# Editing a minibinder against a Pseudomonas OmpA-like protein

Target, an OmpA-like domain-containing protein from Pseudomonas sp. TTU2014-080ASC: MRNTLVPFLLFALALSGCQTTGLSKEQRDLLQQSGFYQTDDGWMLNMSAKLLFASDSDQLSPEVKARITNITRQLLKVGINRAHLEGHTDDKGPRSYNDELSTRRAQSVANAMAEAGMDSRHITVRGVGQSKPLYDNQTSKGRSENRRVVMIVDPSHY

Starting binder, 66 residues: SDEAVDWQNPEAVEEQLRELQEAIDESQRLIRQSGDERLIAMLQGRITFNRNMMALIREKLAELRQ

Folding the sequences together gives this model.
Amino acid sequence: MRNTLVPFLLFALALSGCQTTGLSKEQRDLLQQSGFYQTDDGWMLNMSAKLLFASDSDQLSPEVKARITNITRQLLKVGINRAHLEGHTDDKGPRSYNDELSTRRAQSVANAMAEAGMDSRHITVRGVGQSKPLYDNQTSKGRSENRRVVMIVDPSHY
Amino acid sequence: SDEAVDWQNPEAVEEQLRELQEAIDESQRLIRQSGDERLIAMLQGRITFNRNMMALIREKLAELRQ
Repeated sequence: MRNTLVPFLLFALALSGCQTTGLSKEQRDLLQQSGFYQTDDGWMLNMSAKLLFASDSDQLSPEVKARITNITRQLLKVGINRAHLEGHTDDKGPRSYNDELSTRRAQSVANAMAEAGMDSRHITVRGVGQSKPLYDNQTSKGRSENRRVVMIVDPSHY
Repeated sequence: SDEAVDWQNPEAVEEQLRELQEAIDESQRLIRQSGDERLIAMLQGRITFNRNMMALIREKLAELRQ
């Protein structure tokens, strides 16, 4: 179950990550200038929930909505018209609440991108709750860093 | 304590600028100590995003102080 499928998936993802023909230099430069970094799973922009939302809310602050609008318009200008948004929480509170909150938060960013002109059919959303921590949940700083929305651009679509 | 930024309060906006600068400084320190290319790339992206946010936040602060 776990052991034979994981190596096969990792091999396939590694091969996909080696393709450079998916994005032009202009597209990659814009992604990098916006704060995206490249991974095997695509180009990722990590946005803190503290910056994105009011406390315990899925409503974007006005200044962050303006930033998301600007990023989205720049992506469209260079032909990047698809994105995936993934919401994350720390480990405090019930898992089912965190799954739901992370989904609503990712959706709020997706809505702002659609309002900025990206076709909503090309924007996908996933909330993963607390299942993918990047930092130590036992510290206040680590929990703050785990509360985030990640914007993902998959070069295989281009 | 600082769960959400009150974007209408100049003091809260200034504190956000300081926190973003501190995060940039910490990211730069970690880059100098790391040999891990993936971690370095992530930290460089965070520095870039934080600098871009600080530029937007400085514009907001200037508006509040007119």

The binder's second helix lay across target Gly35, Tyr37, Leu45, Met47, Leu51 and Arg67, while its opening loop and first helix met target Lys50. All structures and binding changes were computed, not measured.

## 1. E19Q and F49I

Binder Glu19 formed a salt bridge with target Lys50, and Phe49 packed against target Leu45, Met47 and Leu51. Predicted binding was on par with the starting design, which was retained. Gln19 hydrogen-bonded to Lys50, perhaps an adequate substitute, while Ile49 reached only Leu45.

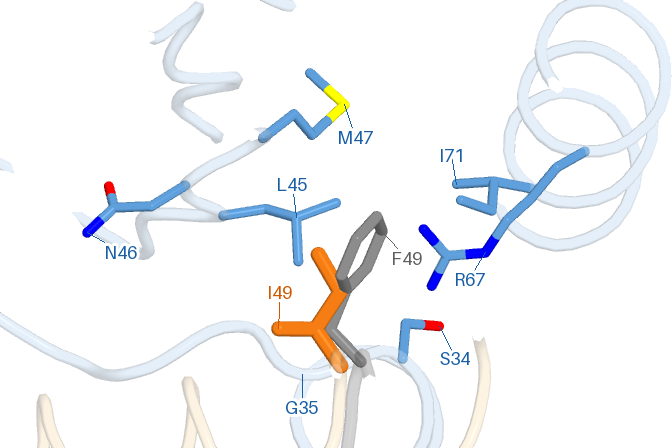
F49I near target Leu45 and Met47, with the old side chain gray, the new one orange and target residues blue. Each close-up shows one of several predicted models, with close polar atoms joined by dashes; the discussion ignores those that don't recur across predictions.

## 2. E26D

Binder Glu26, in the first helix, grazed target Lys141. With E26D, the modelled complex held about as well as before, and the edit was dropped. Asp26 formed a salt bridge with Lys141, apparently worth little.

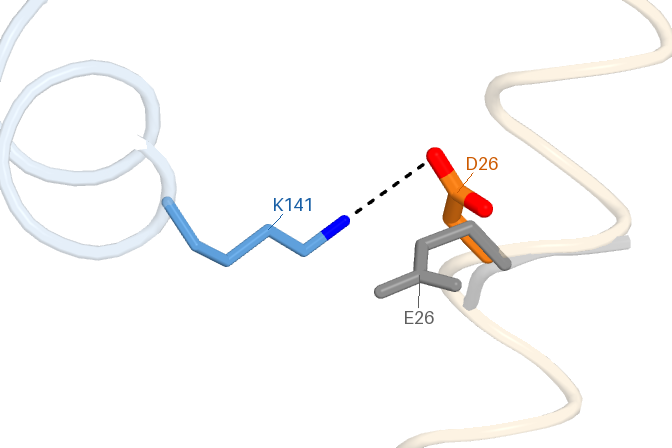
E26D beside target Lys141, with the old binder overlaid on the new pose.

## 3. R38N and M53W

In the second helix, binder Arg38 paired with target Asp40, and Met53 rested against target Arg67. The result was a predicted gain in binding, making this the best design so far. Asn38 had no steady partner, but Trp53 spread across target Leu51, Leu52, Val64 and Arg67. That added burial may have helped, though neither edit was tested alone.

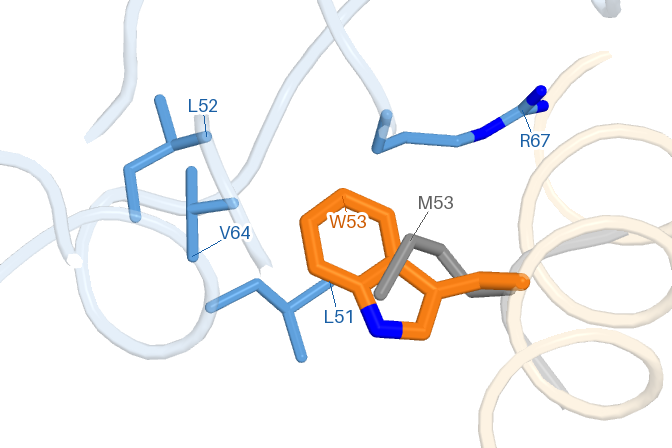
M53W among target Leu51, Leu52, Val64 and Arg67.

## 4. G45E, R46K and W53L

Binder Gly45 brushed target Gly35, Arg46 paired with target Glu145, and Trp53 covered the patch around target Leu51. The mutant was predicted to bind far less strongly than the best design so far. It could not be placed reliably, so contacts offered no explanation.

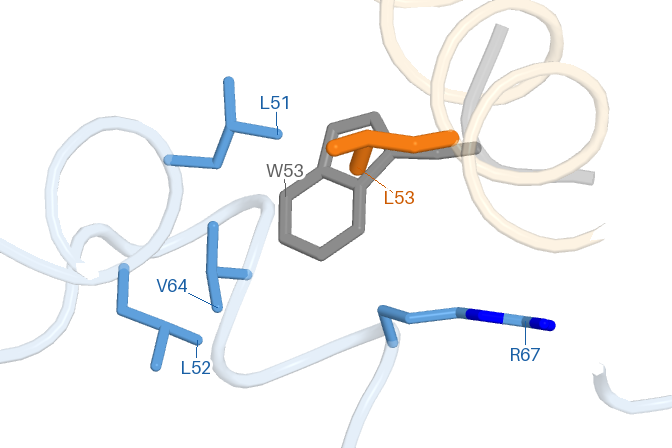
W53L with target Leu51, Leu52, Val64 and Arg67.

## 5. N52D

Binder Asn52 hydrogen-bonded to the backbone of target Gln33. With N52D, the design likely ranked lower as a binder. Asp52 formed a salt bridge with target Arg67 instead. A carboxylate cannot donate a hydrogen bond to a backbone carbonyl, which may explain the loss.

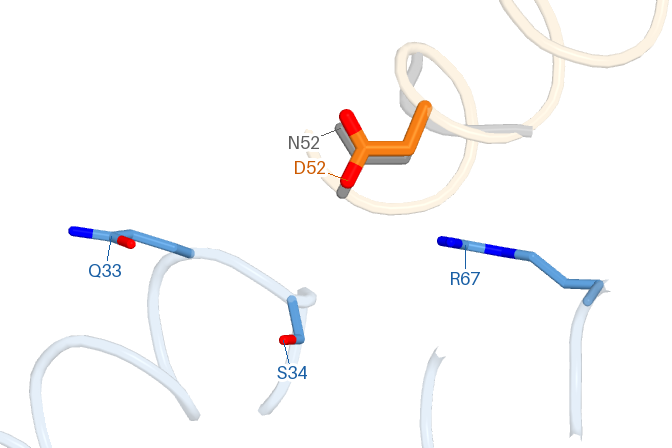
N52D near target Gln33, Ser34 and Arg67.

## 6. F49Y

Binder Phe49 sat against target Leu45 and Met47. The modelled interaction gained strength, and F49Y was carried forward. Tyr49 kept both partners, while binder Asp2 rearranged its hydrogen bonds around target Ser55 and Asp56. The added hydroxyl had no clear partner to explain the gain.

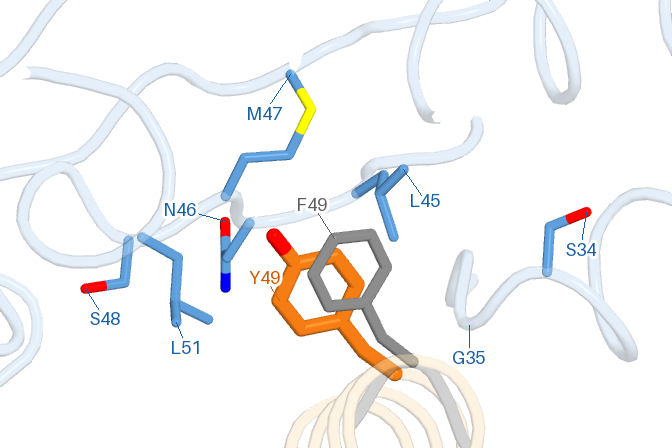
F49Y beside target Leu45, Met47 and Leu51.

## 7. G45A

Binder Gly45 lightly touched target Gly35 and Phe36. Predicted binding was weaker than that of the best design so far. Ala45 pressed against target Gly35 and Tyr37, suggesting that even a methyl group crowded this close approach.

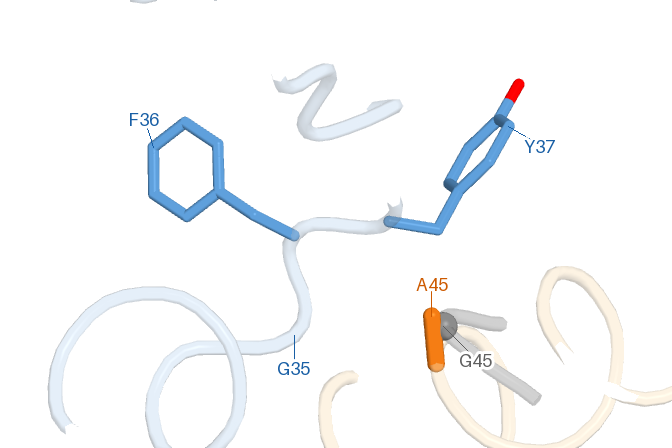
G45A facing target Gly35, Phe36 and Tyr37.

## 8. T48V

Binder Thr48 packed against target Gln33 and Gly35. The modelled complex stayed about as stable, and the edit was set aside. The similarly shaped Val48 kept both contacts, so the threonine hydroxyl seemed dispensable.

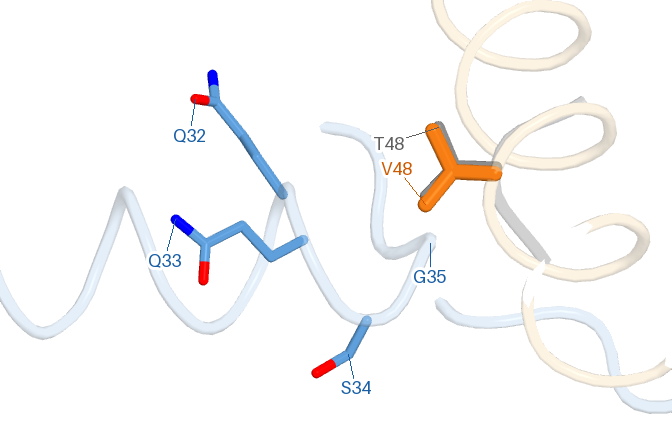
T48V near target Gln33 and Gly35.

## 9. N38T and W53Y

Binder Asn38 lacked a steady contact, whereas Trp53 lay against target Leu51, Val64 and Arg67. The result was a large predicted loss in binding. Thr38 also found no partner, and Tyr53 retained only Arg67. Leaving the hydrophobic patch uncovered may have contributed, as may threonine's low helix propensity.

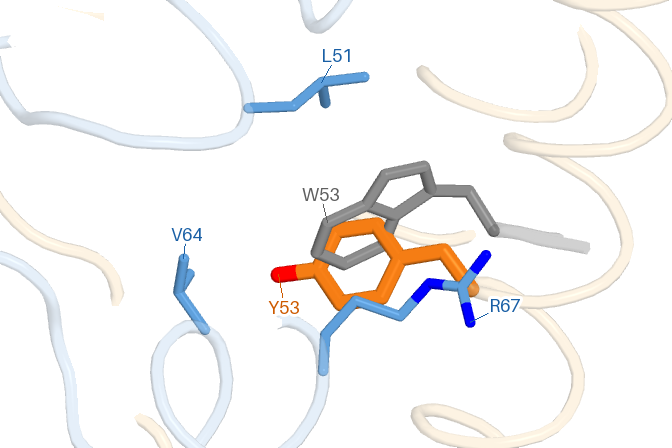
W53Y with target Leu51, Val64 and Arg67.

## 10. E19K and L39V

Binder Glu19 paired with target Lys50, while Leu39 had no lasting target contact. The mutant was expected to bind far less strongly. The pose shifted, and neither new residue held on to the target. Repulsion between Lys19 and target Lys50 was a plausible cause, though not separable from L39V.

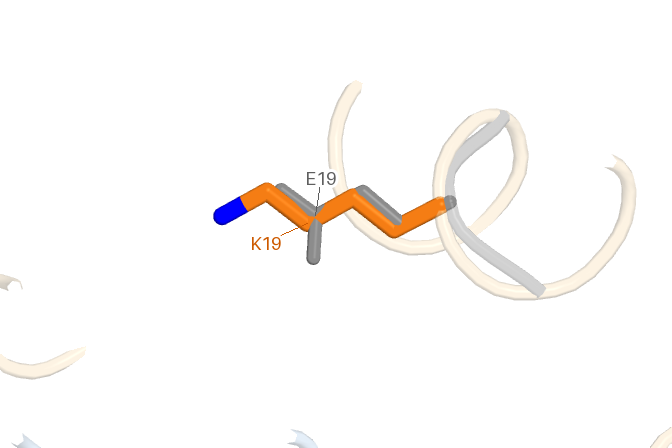
E19K, with the old binder overlaid on the new pose and no target residue near enough to draw.

## 11. E3L and E19M

Binder Glu3, in the opening loop, and Glu19 both formed salt bridges with target Lys50. The mutant likely ranked far below the best design so far as a binder. In a shifted pose, Leu3 had no steady contact and Met19 merely packed against Lys50. Removing both acids probably left that charge poorly satisfied.

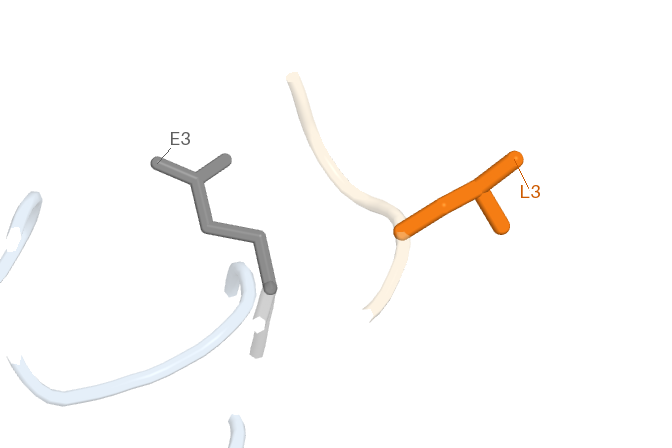
E3L, with the old binder overlaid on the new pose and no target residue within drawing range.

## 12. A4L and W7R

In the opening loop, binder Ala4 touched target Ala54, and Trp7 lay against target Leu51 and Glu63. The modelled interaction lost strength. Leu4 moved to target Ser61, Arg7 paired with Glu63, and binder Asp2 lost hydrogen bonds to target Ser55 and Asp56. The new salt bridge apparently could not offset a disturbed loop.

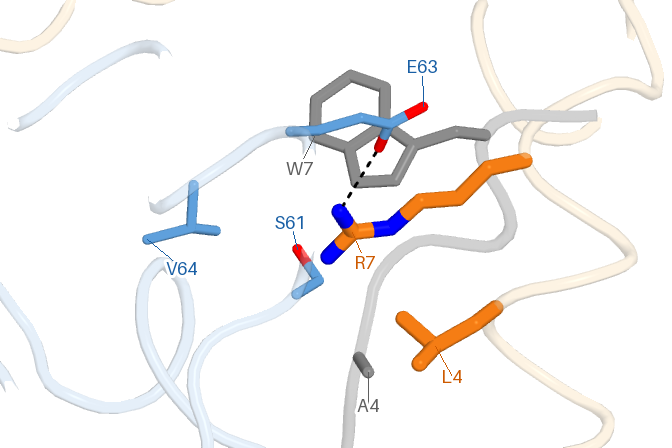
A4L and W7R near target Ser61, Glu63 and Val64, with the old binder overlaid on the new pose.

## 13. A4I, V5D and W7F

Binder Ala4 touched target Ala54, Val5 target Lys50, and Trp7 target Leu51 and Glu63. Predicted binding was far weaker. Ile4 and Asp5 made no steady contacts, and Phe7 lay against target Ser61 and Glu63. Binder Asp2 again lost its hydrogen bonds, suggesting that the loop no longer seated properly.

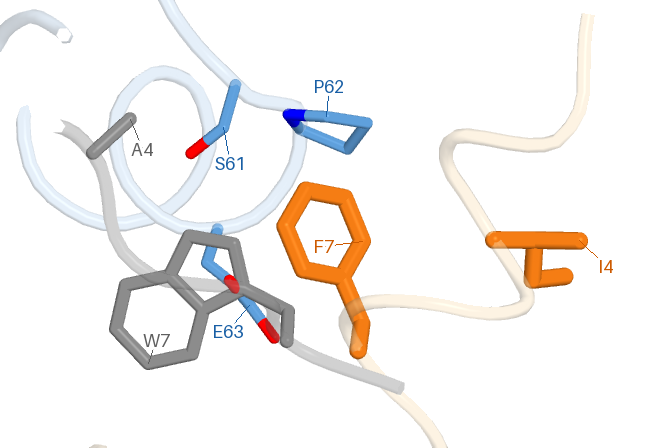
W7F and A4I near target Ser61, Pro62 and Glu63, with the old binder overlaid on the new pose.

## 14. N38Q, T48V and W53M

Binder Asn38 had no regular partner, Thr48 touched target Gln33 and Gly35, and Trp53 covered target Leu51, Val64 and Arg67. The modelled complex strengthened, and all three edits were kept. Binder Gln38 hydrogen-bonded to the backbone of target Gln38 and packed against target Thr39. Val48 preserved its contacts, and Met53 kept Leu51. Glutamine's longer reach may have helped, but only T48V had been tested alone, with little effect.

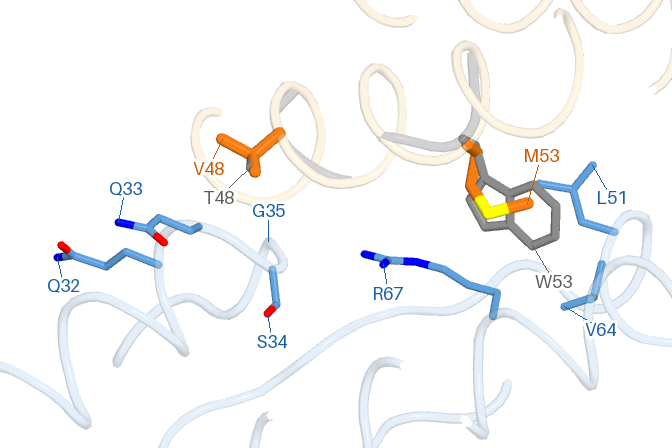
T48V and W53M with target Gln33, Gly35, Leu51, Val64 and Arg67.

## 15. M42R, G45Q and Y49F

Binder Met42 packed against target Tyr37 and Leu134, Gly45 skimmed target Gly35 and Phe36, and Tyr49 touched target Leu45 and Met47. The result was a large predicted loss in binding, with no trustworthy pose. Earlier single edits cast suspicion on both G45Q and Y49F, while the role of M42R remained unknown.

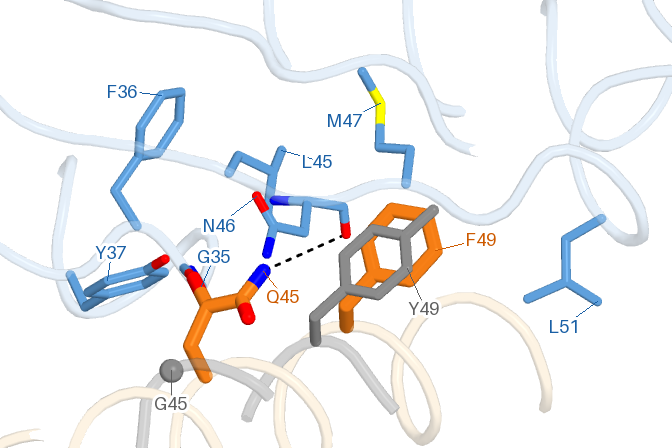
Y49F and G45Q near target Gly35, Tyr37, Leu45 and Met47.

## 16. N52H

Binder Asn52 hydrogen-bonded to the target Gln33 backbone. The mutant was predicted to bind about as strongly as the best design so far, and was not adopted. His52 preserved that bond and added packing against target Ser34 and Arg67, suggesting that the bond mattered more than extra bulk.

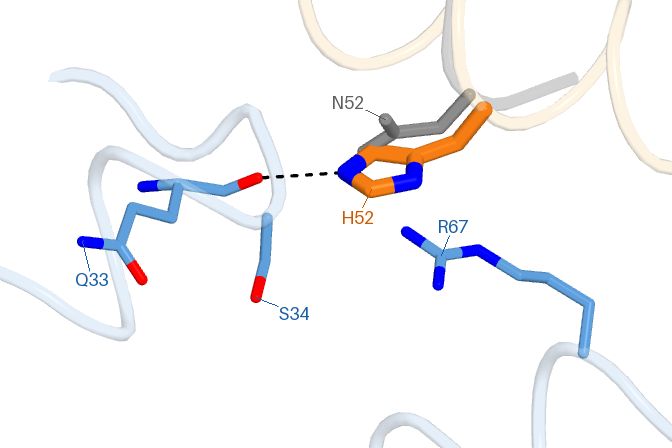
N52H beside target Gln33, Ser34 and Arg67.

## 17. E3D, N50L and M53A

Binder Glu3 paired with target Lys50, Asn50 had no steady contact, and Met53 touched target Leu51. The mutant likely ranked lower as a binder. Asp3, Leu50 and Ala53 only grazed target Ala54, Leu51 and Arg67, respectively. The shortened side chains at 3 and 53 probably fell short of their former partners.

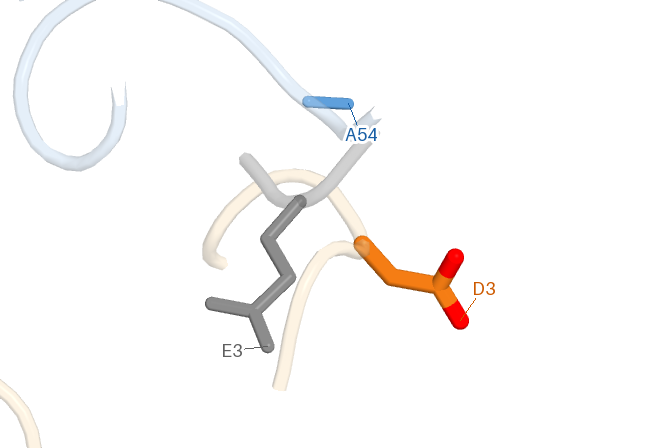
E3D near target Ala54, with the old binder overlaid on the new pose.

## 18. M53E

Binder Met53 packed against target Leu51. The modelled interaction weakened. Glu53 still touched Leu51 and gained a salt bridge with target Arg67, but placing a charge against a hydrophobic patch probably cost more than the pairing returned.

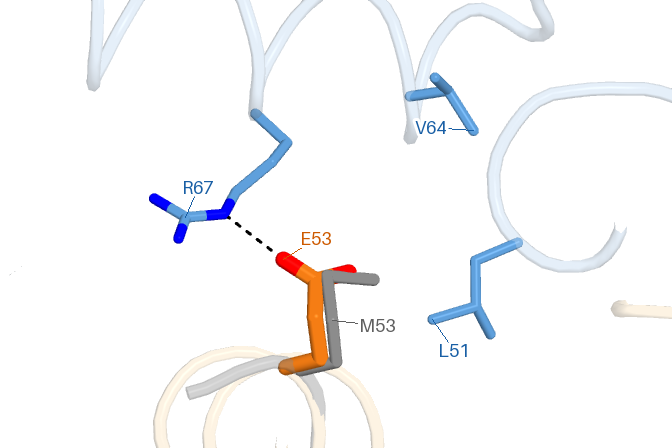
M53E among target Leu51, Val64 and Arg67.

## 19. V48A, N52R and L56I

Binder Val48 touched target Gln33 and Gly35, Asn52 bonded to the Gln33 backbone, and Leu56 rested on target Arg67. Predicted binding was weaker than that of the best design so far. Ala48 made only glancing contacts, Arg52 hydrogen-bonded to target Gln74 instead, and Ile56 stayed on Arg67. Looser packing and the lost backbone bond could both have contributed.

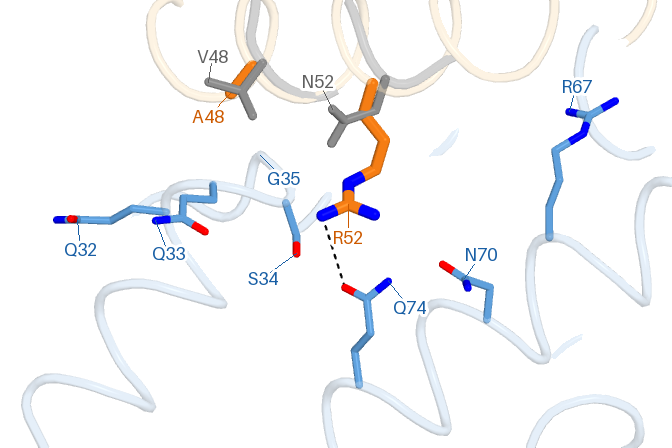
N52R and V48A near target Gln33, Gly35, Arg67 and Gln74.

## The final design and what the target wants

Mutant 14 was the best overall: SDEAVDWQNPEAVEEQLRELQEAIDESQRLIRQSGDEQLIAMLQGRIVYNRNMMALIREKLAELRQ

It differed from the start by R38Q, T48V and F49Y, and was predicted to bind far better, with a confidently modelled interface.

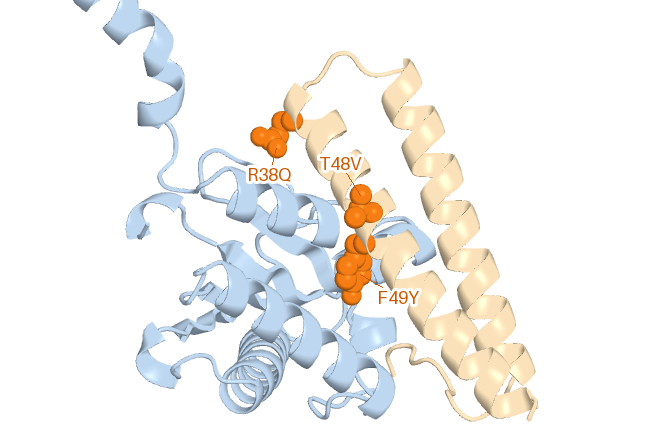
The final complex, with the target pale blue, the binder pale orange and side chains differing from the start as orange spheres.

Along the binder's second helix, the predictions favored glycine at 45, tyrosine at 49 against target Leu45 and Met47, and methionine or tryptophan at 53 against target Leu51. Position 52 suited asparagine or histidine, able to bond to the target Gln33 backbone, and 48 accepted valine or threonine. The best design also used Gln38, Met42, Arg46 and Leu56, whose individual contributions were not isolated.

Around target Lys50, the predictions favored glutamate at binder positions 3 and 19, with glutamine apparently tolerated at 19, and an undisturbed loop containing Ala4, Val5 and Trp7. They argued against any side chain at 45, a positive charge facing Lys50, and acids at 52 or 53, even when these formed a salt bridge with target Arg67.